Substitutions in a nanobody directed at a BON domain-containing protein

Target, a BON domain-containing protein from the Terrabacteria group: MTNTNTTVENQKQPDSYEIHLKGHLDARWTGWFDGFTITLTDSGETILTGSVADQAALHGLLKKVRDLGLPLLSINPIKQ

Starting nanobody (VHH): QVQLVESGGGLVQAGGSLRLSCAASGFTHPIIGMAWFRRAPGKEREFVAAIEWRDGTTFYTDSVKGRFTISRDHAKNTVSLQMNSLRPEDTAVYYCAASSFNGRRRVIRTYWGQGTRVTVSA

Backbone model:
Amino acid sequence: MTNTNTTVENQKQPDSYEIHLKGHLDARWTGWFDGFTITLTDSGETILTGSVADQAALHGLLKKVRDLGLPLLSINPIKQ
Amino acid sequence: QVQLVESGGGLVQAGGSLRLSCAASGFTHPIIGMAWFRRAPGKEREFVAAIEWRDGTTFYTDSVKGRFTISRDHAKNTVSLQMNSLRPEDTAVYYCAASSFNGRRRVIRTYWGQGTRVTVSA
Repeated sequence: MTNTNTTVENQKQPDSYEIHLKGHLDARWTGWFDGFTITLTDSGETILTGSVADQAALHGLLKKVRDLGLPLLSINPIKQ
Repeated sequence: QVQLVESGGGLVQAGGSLRLSCAASGFTHPIIGMAWFRRAPGKEREFVAAIEWRDGTTFYTDSVKGRFTISRDHAKNTVSLQMNSLRPEDTAVYYCAASSFNGRRRVIRTYWGQGTRVTVSA
């Protein structure tokens, strides 16, 4: 983090995550994760990949995941 | 290029009916499902109804069950929403959404229409 005497503020880049769920999303839920890449694997998992603006947005996303009722298998940060 | 075109919105009195349609074109991979969402002024977008493309299974939010019916025309990639017994709280912009696989990685893309306004007057 670098600060100067200018008025330029540091910008935090959004963090990206890869989230694995057991089961496939149905049509109800695909629109809830707009902005995310959704992959339905042959092994019966759903992978959500995308960016969140901050930790509050991440927790909001995880609340949606919990409300789905599909088991959360993993959540990992990924590099962009 | 993928396009979703909604139609059928308008002004109607409470108790009335409207039929929304959404025509999907430009998809290069099979559609998985189509859905309707709505956004009332000052509120978050909410789910209304969806239909699975392969087997026709339907889903509805509780507040519209028994009043709204979603249906599909497989050949035309068109989804419709029949809205009966409309109430003022159904007033919103209604958005069509469609999801399809994208390429060989089984990635789902969701595409959105521009929305069609429904106004239900008391």

The target site comprises helical residues Ala27 to Trp32, strand residues Ile38 to Thr41, and loop residues His24, Asp26, Asp34 and Asp42. The binder's CDR2 and framework face the helix, while CDR3 reaches both helix and strand. Numbering is sequential along each chain, and residues below are the binder's unless assigned to the target.

All structures and binding effects are computed, not measured. Each round modifies the working design, the best variant so far.

1. E52Y+F59Q+V107M replaces Glu52, which contacts target Asp26 and Ala27; Phe59, against target Asp26 and Arg28; and Val107, against target Thr37. With these substitutions, the binder is predicted to bind more loosely. No reliable pose emerges to explain why, and the starting design is kept.

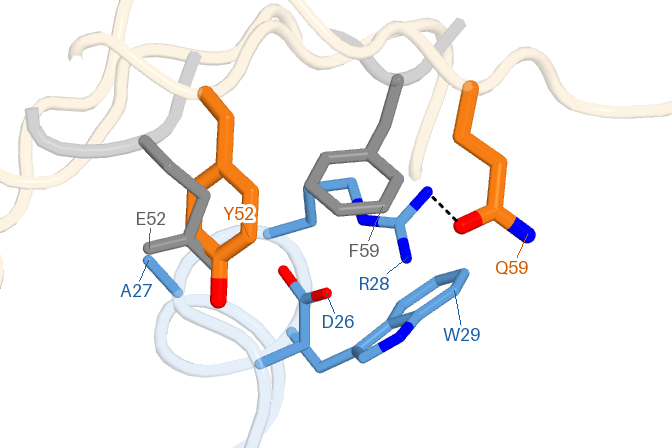
E52Y+F59Q near target Asp26 to Trp29, with old side chains gray, new ones orange and target residues blue. Here and below, any dashes link polar atoms that lie close in one sampled model; a bond that most other predictions lack is treated as absent in the text.

2. E52N replaces only Glu52, which hydrogen-bonds to the backbone of target Ala27 but lies beside the negative charge of target Asp26. Predicted binding improves greatly, and this becomes the working design. Asn52 and Ile32 rest against target Ala27, and Ala35 and Ser99 against target Thr30. Relief of charge repulsion by the shorter, neutral amide probably outweighs the lost hydrogen bond and some lost packing.

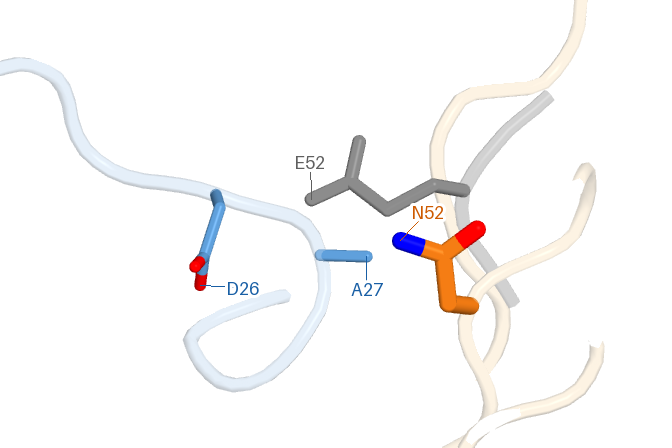
E52N beside target Asp26 and Ala27.

3. A97R+R106Y+I108L alters Ala97, which grazes target Thr30, and Arg106 and Ile108, whose backbones pair with target Leu40 and Ile38, respectively. The computed outlook is strongly negative, with no dependable pose. Removing the salt bridge from Arg106 to target Asp42 may contribute, but is not tested alone.

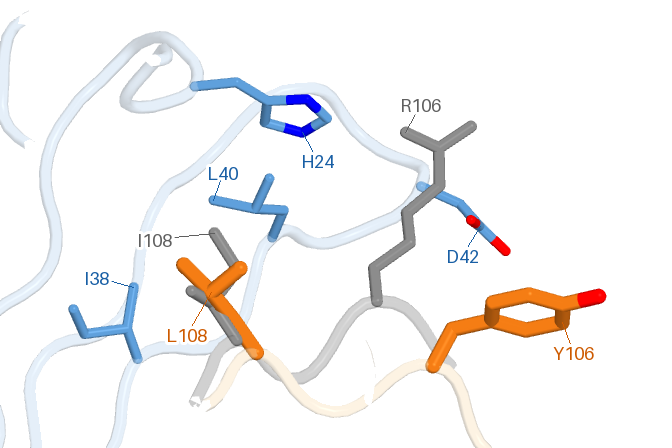
R106Y+I108L laid onto the earlier pose, near target Ile38, Leu40 and Asp42.

4. N52R+S100T+F101L changes Asn52, against target Ala27; Ser100, without a stable contact; and Phe101, against target Leu40. Modelled recognition about equals that of the working design, which is retained. Arg52 forms a salt bridge with target Asp26, but Leu101 hardly reaches target Leu40. Charge pairing brings no evident net gain in this combination.

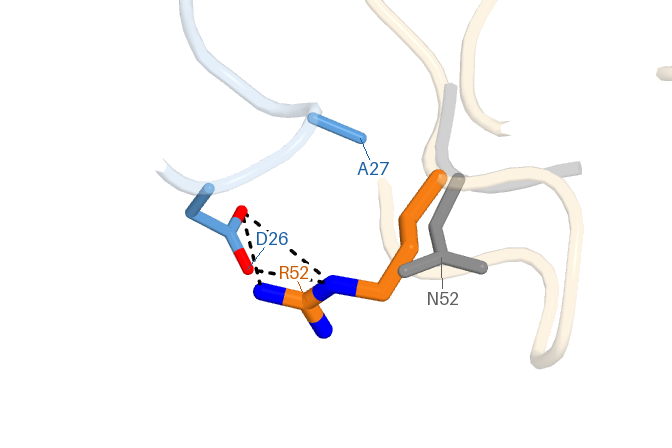
N52R beside target Asp26 and Ala27.

5. F101L alone removes the ring lying on target Leu40. The binder is expected to bind about as before, and Phe101 stays. Leu101 only brushes target Leu40, Ile32 leaves target Ala27, and Ser99 loses its hydrogen bond to target Thr30, suggesting that these contacts are not decisive.

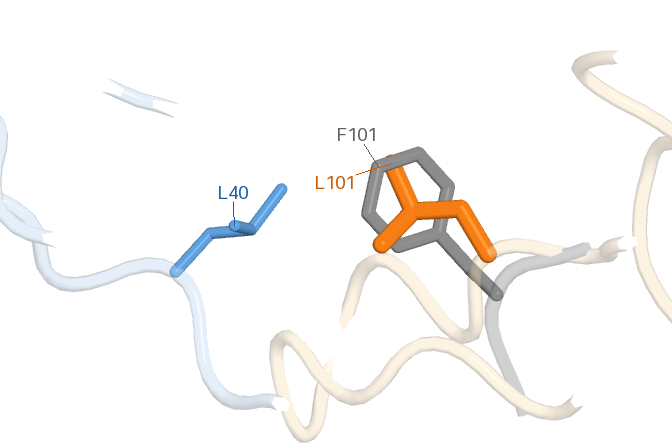
F101L beside target Leu40.

6. N52I+A97Q+T110L replaces Asn52, on target Ala27, and Ala97 and Thr110, which lightly touch target Thr30 and Gly31, respectively. Predicted binding deteriorates sharply. The complex cannot be modelled reliably, so crowding by the longer Gln97 is only one possible cause.

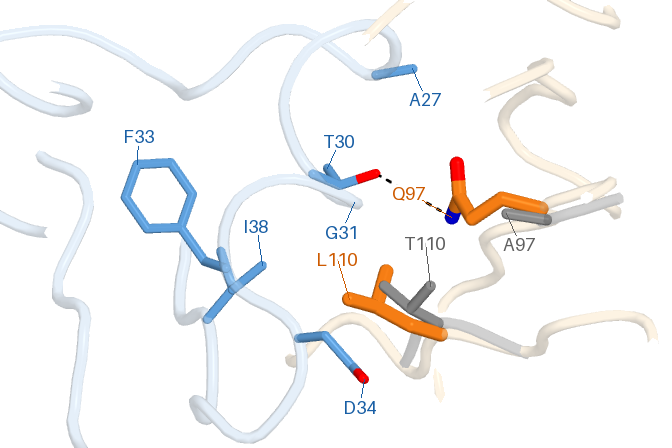
A97Q+T110L near target Thr30, Gly31 and Asp34.

7. H29F changes a CDR1 histidine with no persistent target contact. The predicted effect is roughly neutral, and His29 is kept. Phe29 also makes no stable contact, which probably explains the tolerance.

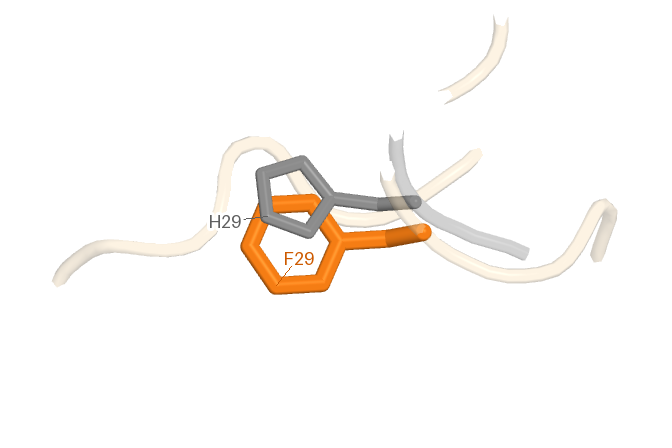
H29F, with no target residue close enough to draw.

8. M34Y+R106F+T110L alters Met34 and Thr110, which skim target Thr30 and Gly31, and Arg106, which engages target Leu40 and Asp42. Modelled recognition is far poorer than in the working design, and the pose is uncertain. Phenylalanine cannot preserve the salt bridge, though the other substitutions may also matter.

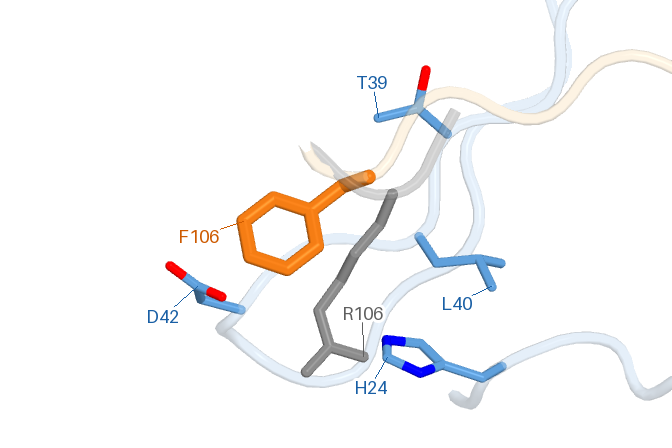
R106F near target His24, Thr39, Leu40 and Asp42.

9. G33Y adds a large ring at a CDR1 glycine that just reaches target Ala27 and Thr30. The variant is predicted to bind much more loosely. Tyr33 lies against target Ala27 and Arg28, while Ala35, Phe47 and Asn52 lose or exchange their helix contacts. The ring probably disturbs how the helix sits.

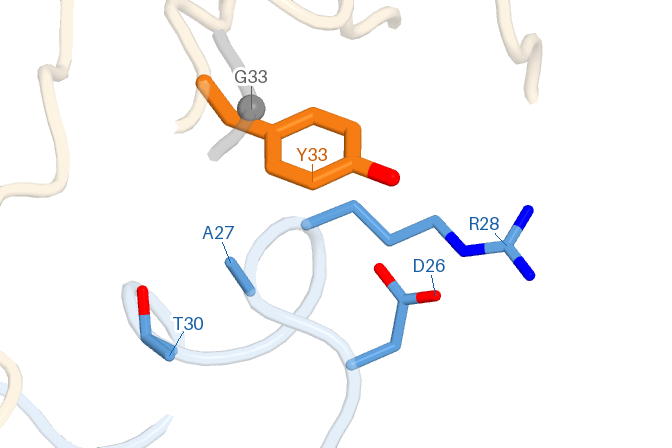
G33Y near target Ala27, Arg28 and Thr30.

10. I32W+A97L+I108Y enlarges Ile32, on target Ala27; Ala97, near target Thr30; and Ile108, on target Ile38 and Leu40. Computed binding deteriorates greatly. Overfilling is plausible, but there is no trustworthy pose to locate it.

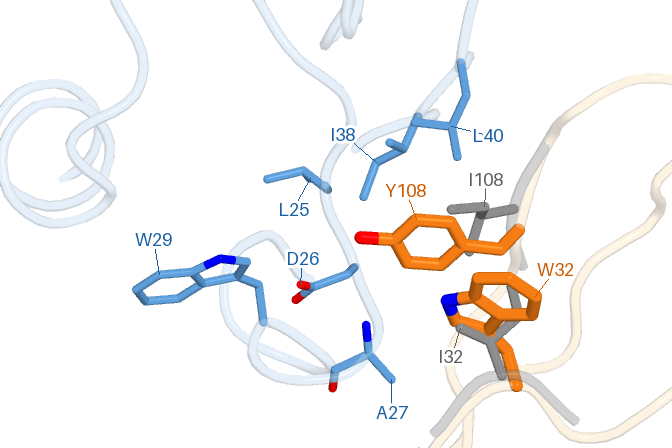
I32W+I108Y near target Ala27, Ile38 and Leu40.

11. F59Q+A97T+S99Y replaces Phe59, on target Arg28, and Ala97 and Ser99, both at target Thr30. The predicted outlook is strongly unfavorable. Gln59 meets target Arg28 and Trp29, Thr97 makes no stable contact, and Tyr99 hydrogen-bonds to the backbone of target Gly31 instead of to target Thr30. Ala35 and Asn52 lose their packing, suggesting that the combination displaces the helix.

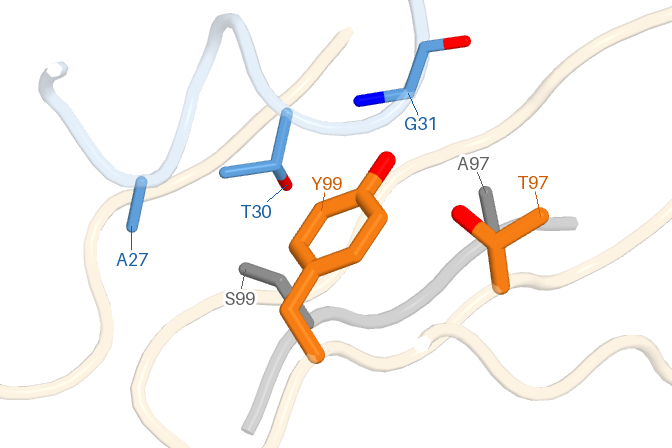
A97T+S99Y near target Ala27, Thr30 and Gly31.

12. G33S puts a small side chain on the glycine bordering target Ala27 and Thr30. Predicted recognition is much poorer than in the working design. Ser33 touches target Ala27 and hydrogen-bonds to target Thr30, but Ile32, Asn52 and Ser99 lose packing. Together with G33Y, this suggests that the close fit here depends on glycine.

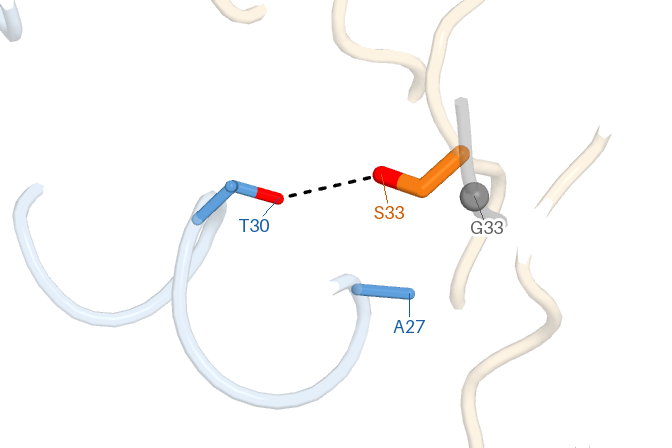
G33S beside target Ala27 and Thr30.

13. G33K+A97R+S99T changes three residues around target Thr30, including its hydrogen-bond partner Ser99. The binder is expected to bind far more loosely. No reliable pose results; two long, charged side chains may be hard to accommodate against the helix.

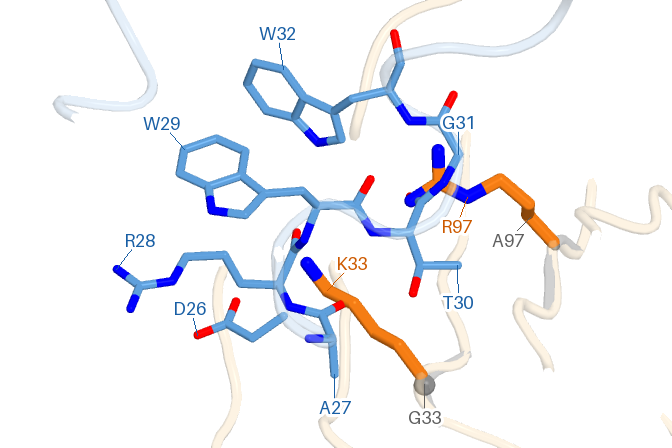
G33K+A97R laid onto the earlier pose, near target Asp26 to Trp32.

14. A97H replaces only the alanine that grazes target Thr30. Modelled binding deteriorates. His97 presses on target Thr30 and Gly31, while Ile32, Ala35 and Ala50 lose helix contacts. The larger side chain appears to gain its contacts at the expense of others.

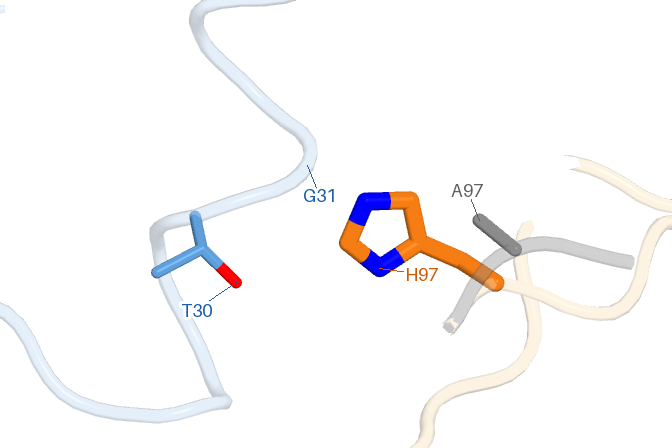
A97H beside target Thr30 and Gly31.

15. F59L+V107S+T110L replaces Phe59, on target Arg28; Val107, skimming target Thr37 to Thr39; and Thr110, skimming target Gly31. The computed outlook is positive, and all three enter the working design. Leu59 lies against target Arg28 and Trp29, Ser107 hydrogen-bonds to target Thr39, and Leu110 covers target Gly31 and Asp34. The Thr58 backbone also gains a hydrogen bond to target Arg28. Broader packing by the leucines may help, although the individual effects cannot be separated.

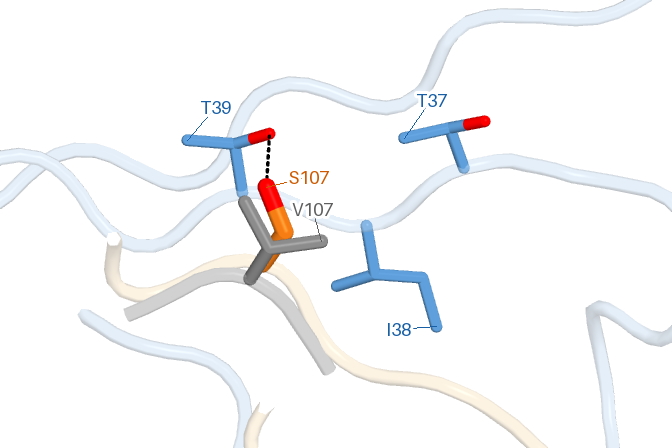
V107S beside target Thr37, Ile38 and Thr39.

16. I108V trims one carbon from the isoleucine nestled among target Thr30, Ile38 and Leu40. Modelled recognition falls far below that of the working design. Val108 keeps its strand contacts but loses target Thr30, and Ser107 loses its hydrogen bond. Isoleucine's reach may be needed to bridge helix and strand.

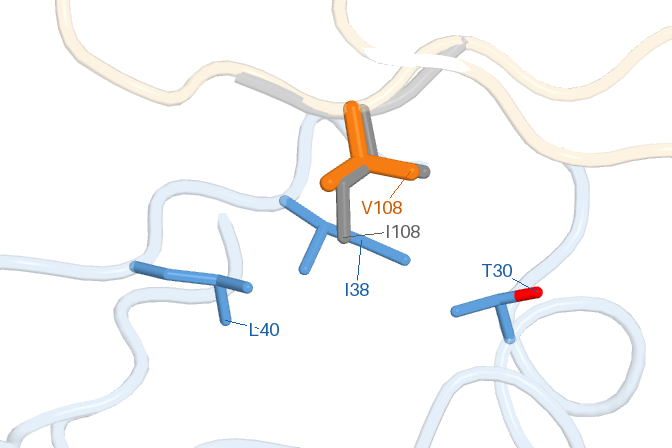
I108V among target Thr30, Ile38 and Leu40.

17. T57A shortens a CDR2 threonine resting on target Arg28. The binder is predicted to bind about as before, and Thr57 stays. Ala57 preserves the contact, so a methyl group seems sufficient. The Ser107 hydrogen bond again disappears, suggesting that its loss is not the main cost of I108V.

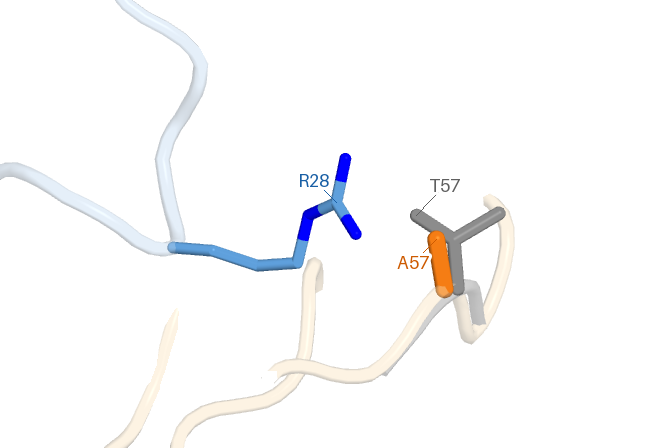
T57A beside target Arg28.

18. G103E adds an acidic side chain at a CDR3 glycine without a stable target contact. Predicted binding improves, and the substitution is kept. Glu103 makes no stable contact either, while Arg106 gains packing against target Asp42 and Ser107 loses its hydrogen bond. An effect on loop shape is possible, but the contacts do not clearly explain the gain.

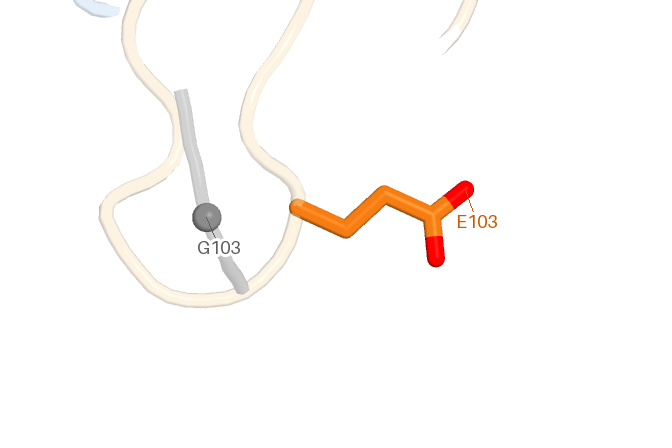
G103E, with the old binder laid onto the new pose and no target residue close enough to draw.

The best design carries E52N+F59L+G103E+V107S+T110L and has a confidently modelled interface, with predicted binding far better than at the start.

Final sequence: QVQLVESGGGLVQAGGSLRLSCAASGFTHPIIGMAWFRRAPGKEREFVAAINWRDGTTLYTDSVKGRFTISRDHAKNTVSLQMNSLRPEDTAVYYCAASSFNERRRSIRLYWGQGTRVTVSA

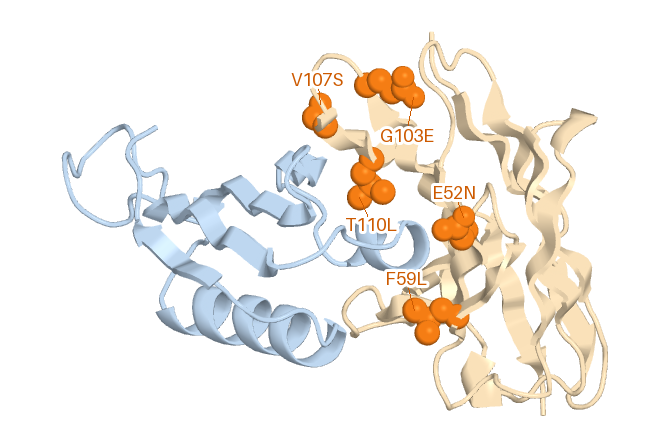
The final complex, with the target pale blue, the binder pale orange and side chains that differ from the start as orange spheres.

The predictions favor a binder that holds strand and helix together. Along the strand, Arg106 and Ile108 supply backbone hydrogen bonds, with the positive side chain meeting target Asp42 and the full isoleucine spanning target Thr30, Ile38 and Leu40. Around the helix, framework residues Phe37 and Phe47 provide aromatic packing, and Trp112 hydrogen-bonds to nearby target Asp34. Leucines at 59 and 110 are favored as a set with Ser107, and Glu103 appears to help indirectly.

Near target Asp26, the models prefer neutral asparagine to glutamate at position 52, with arginine tolerated in one combination. Facing target Thr30, they favor keeping Gly33, Ala97 and, less certainly, Ser99 small. The changes they disfavor are an acid at 52, a shorter side chain at 108, and added bulk at 33 or 97, even when it makes new contacts.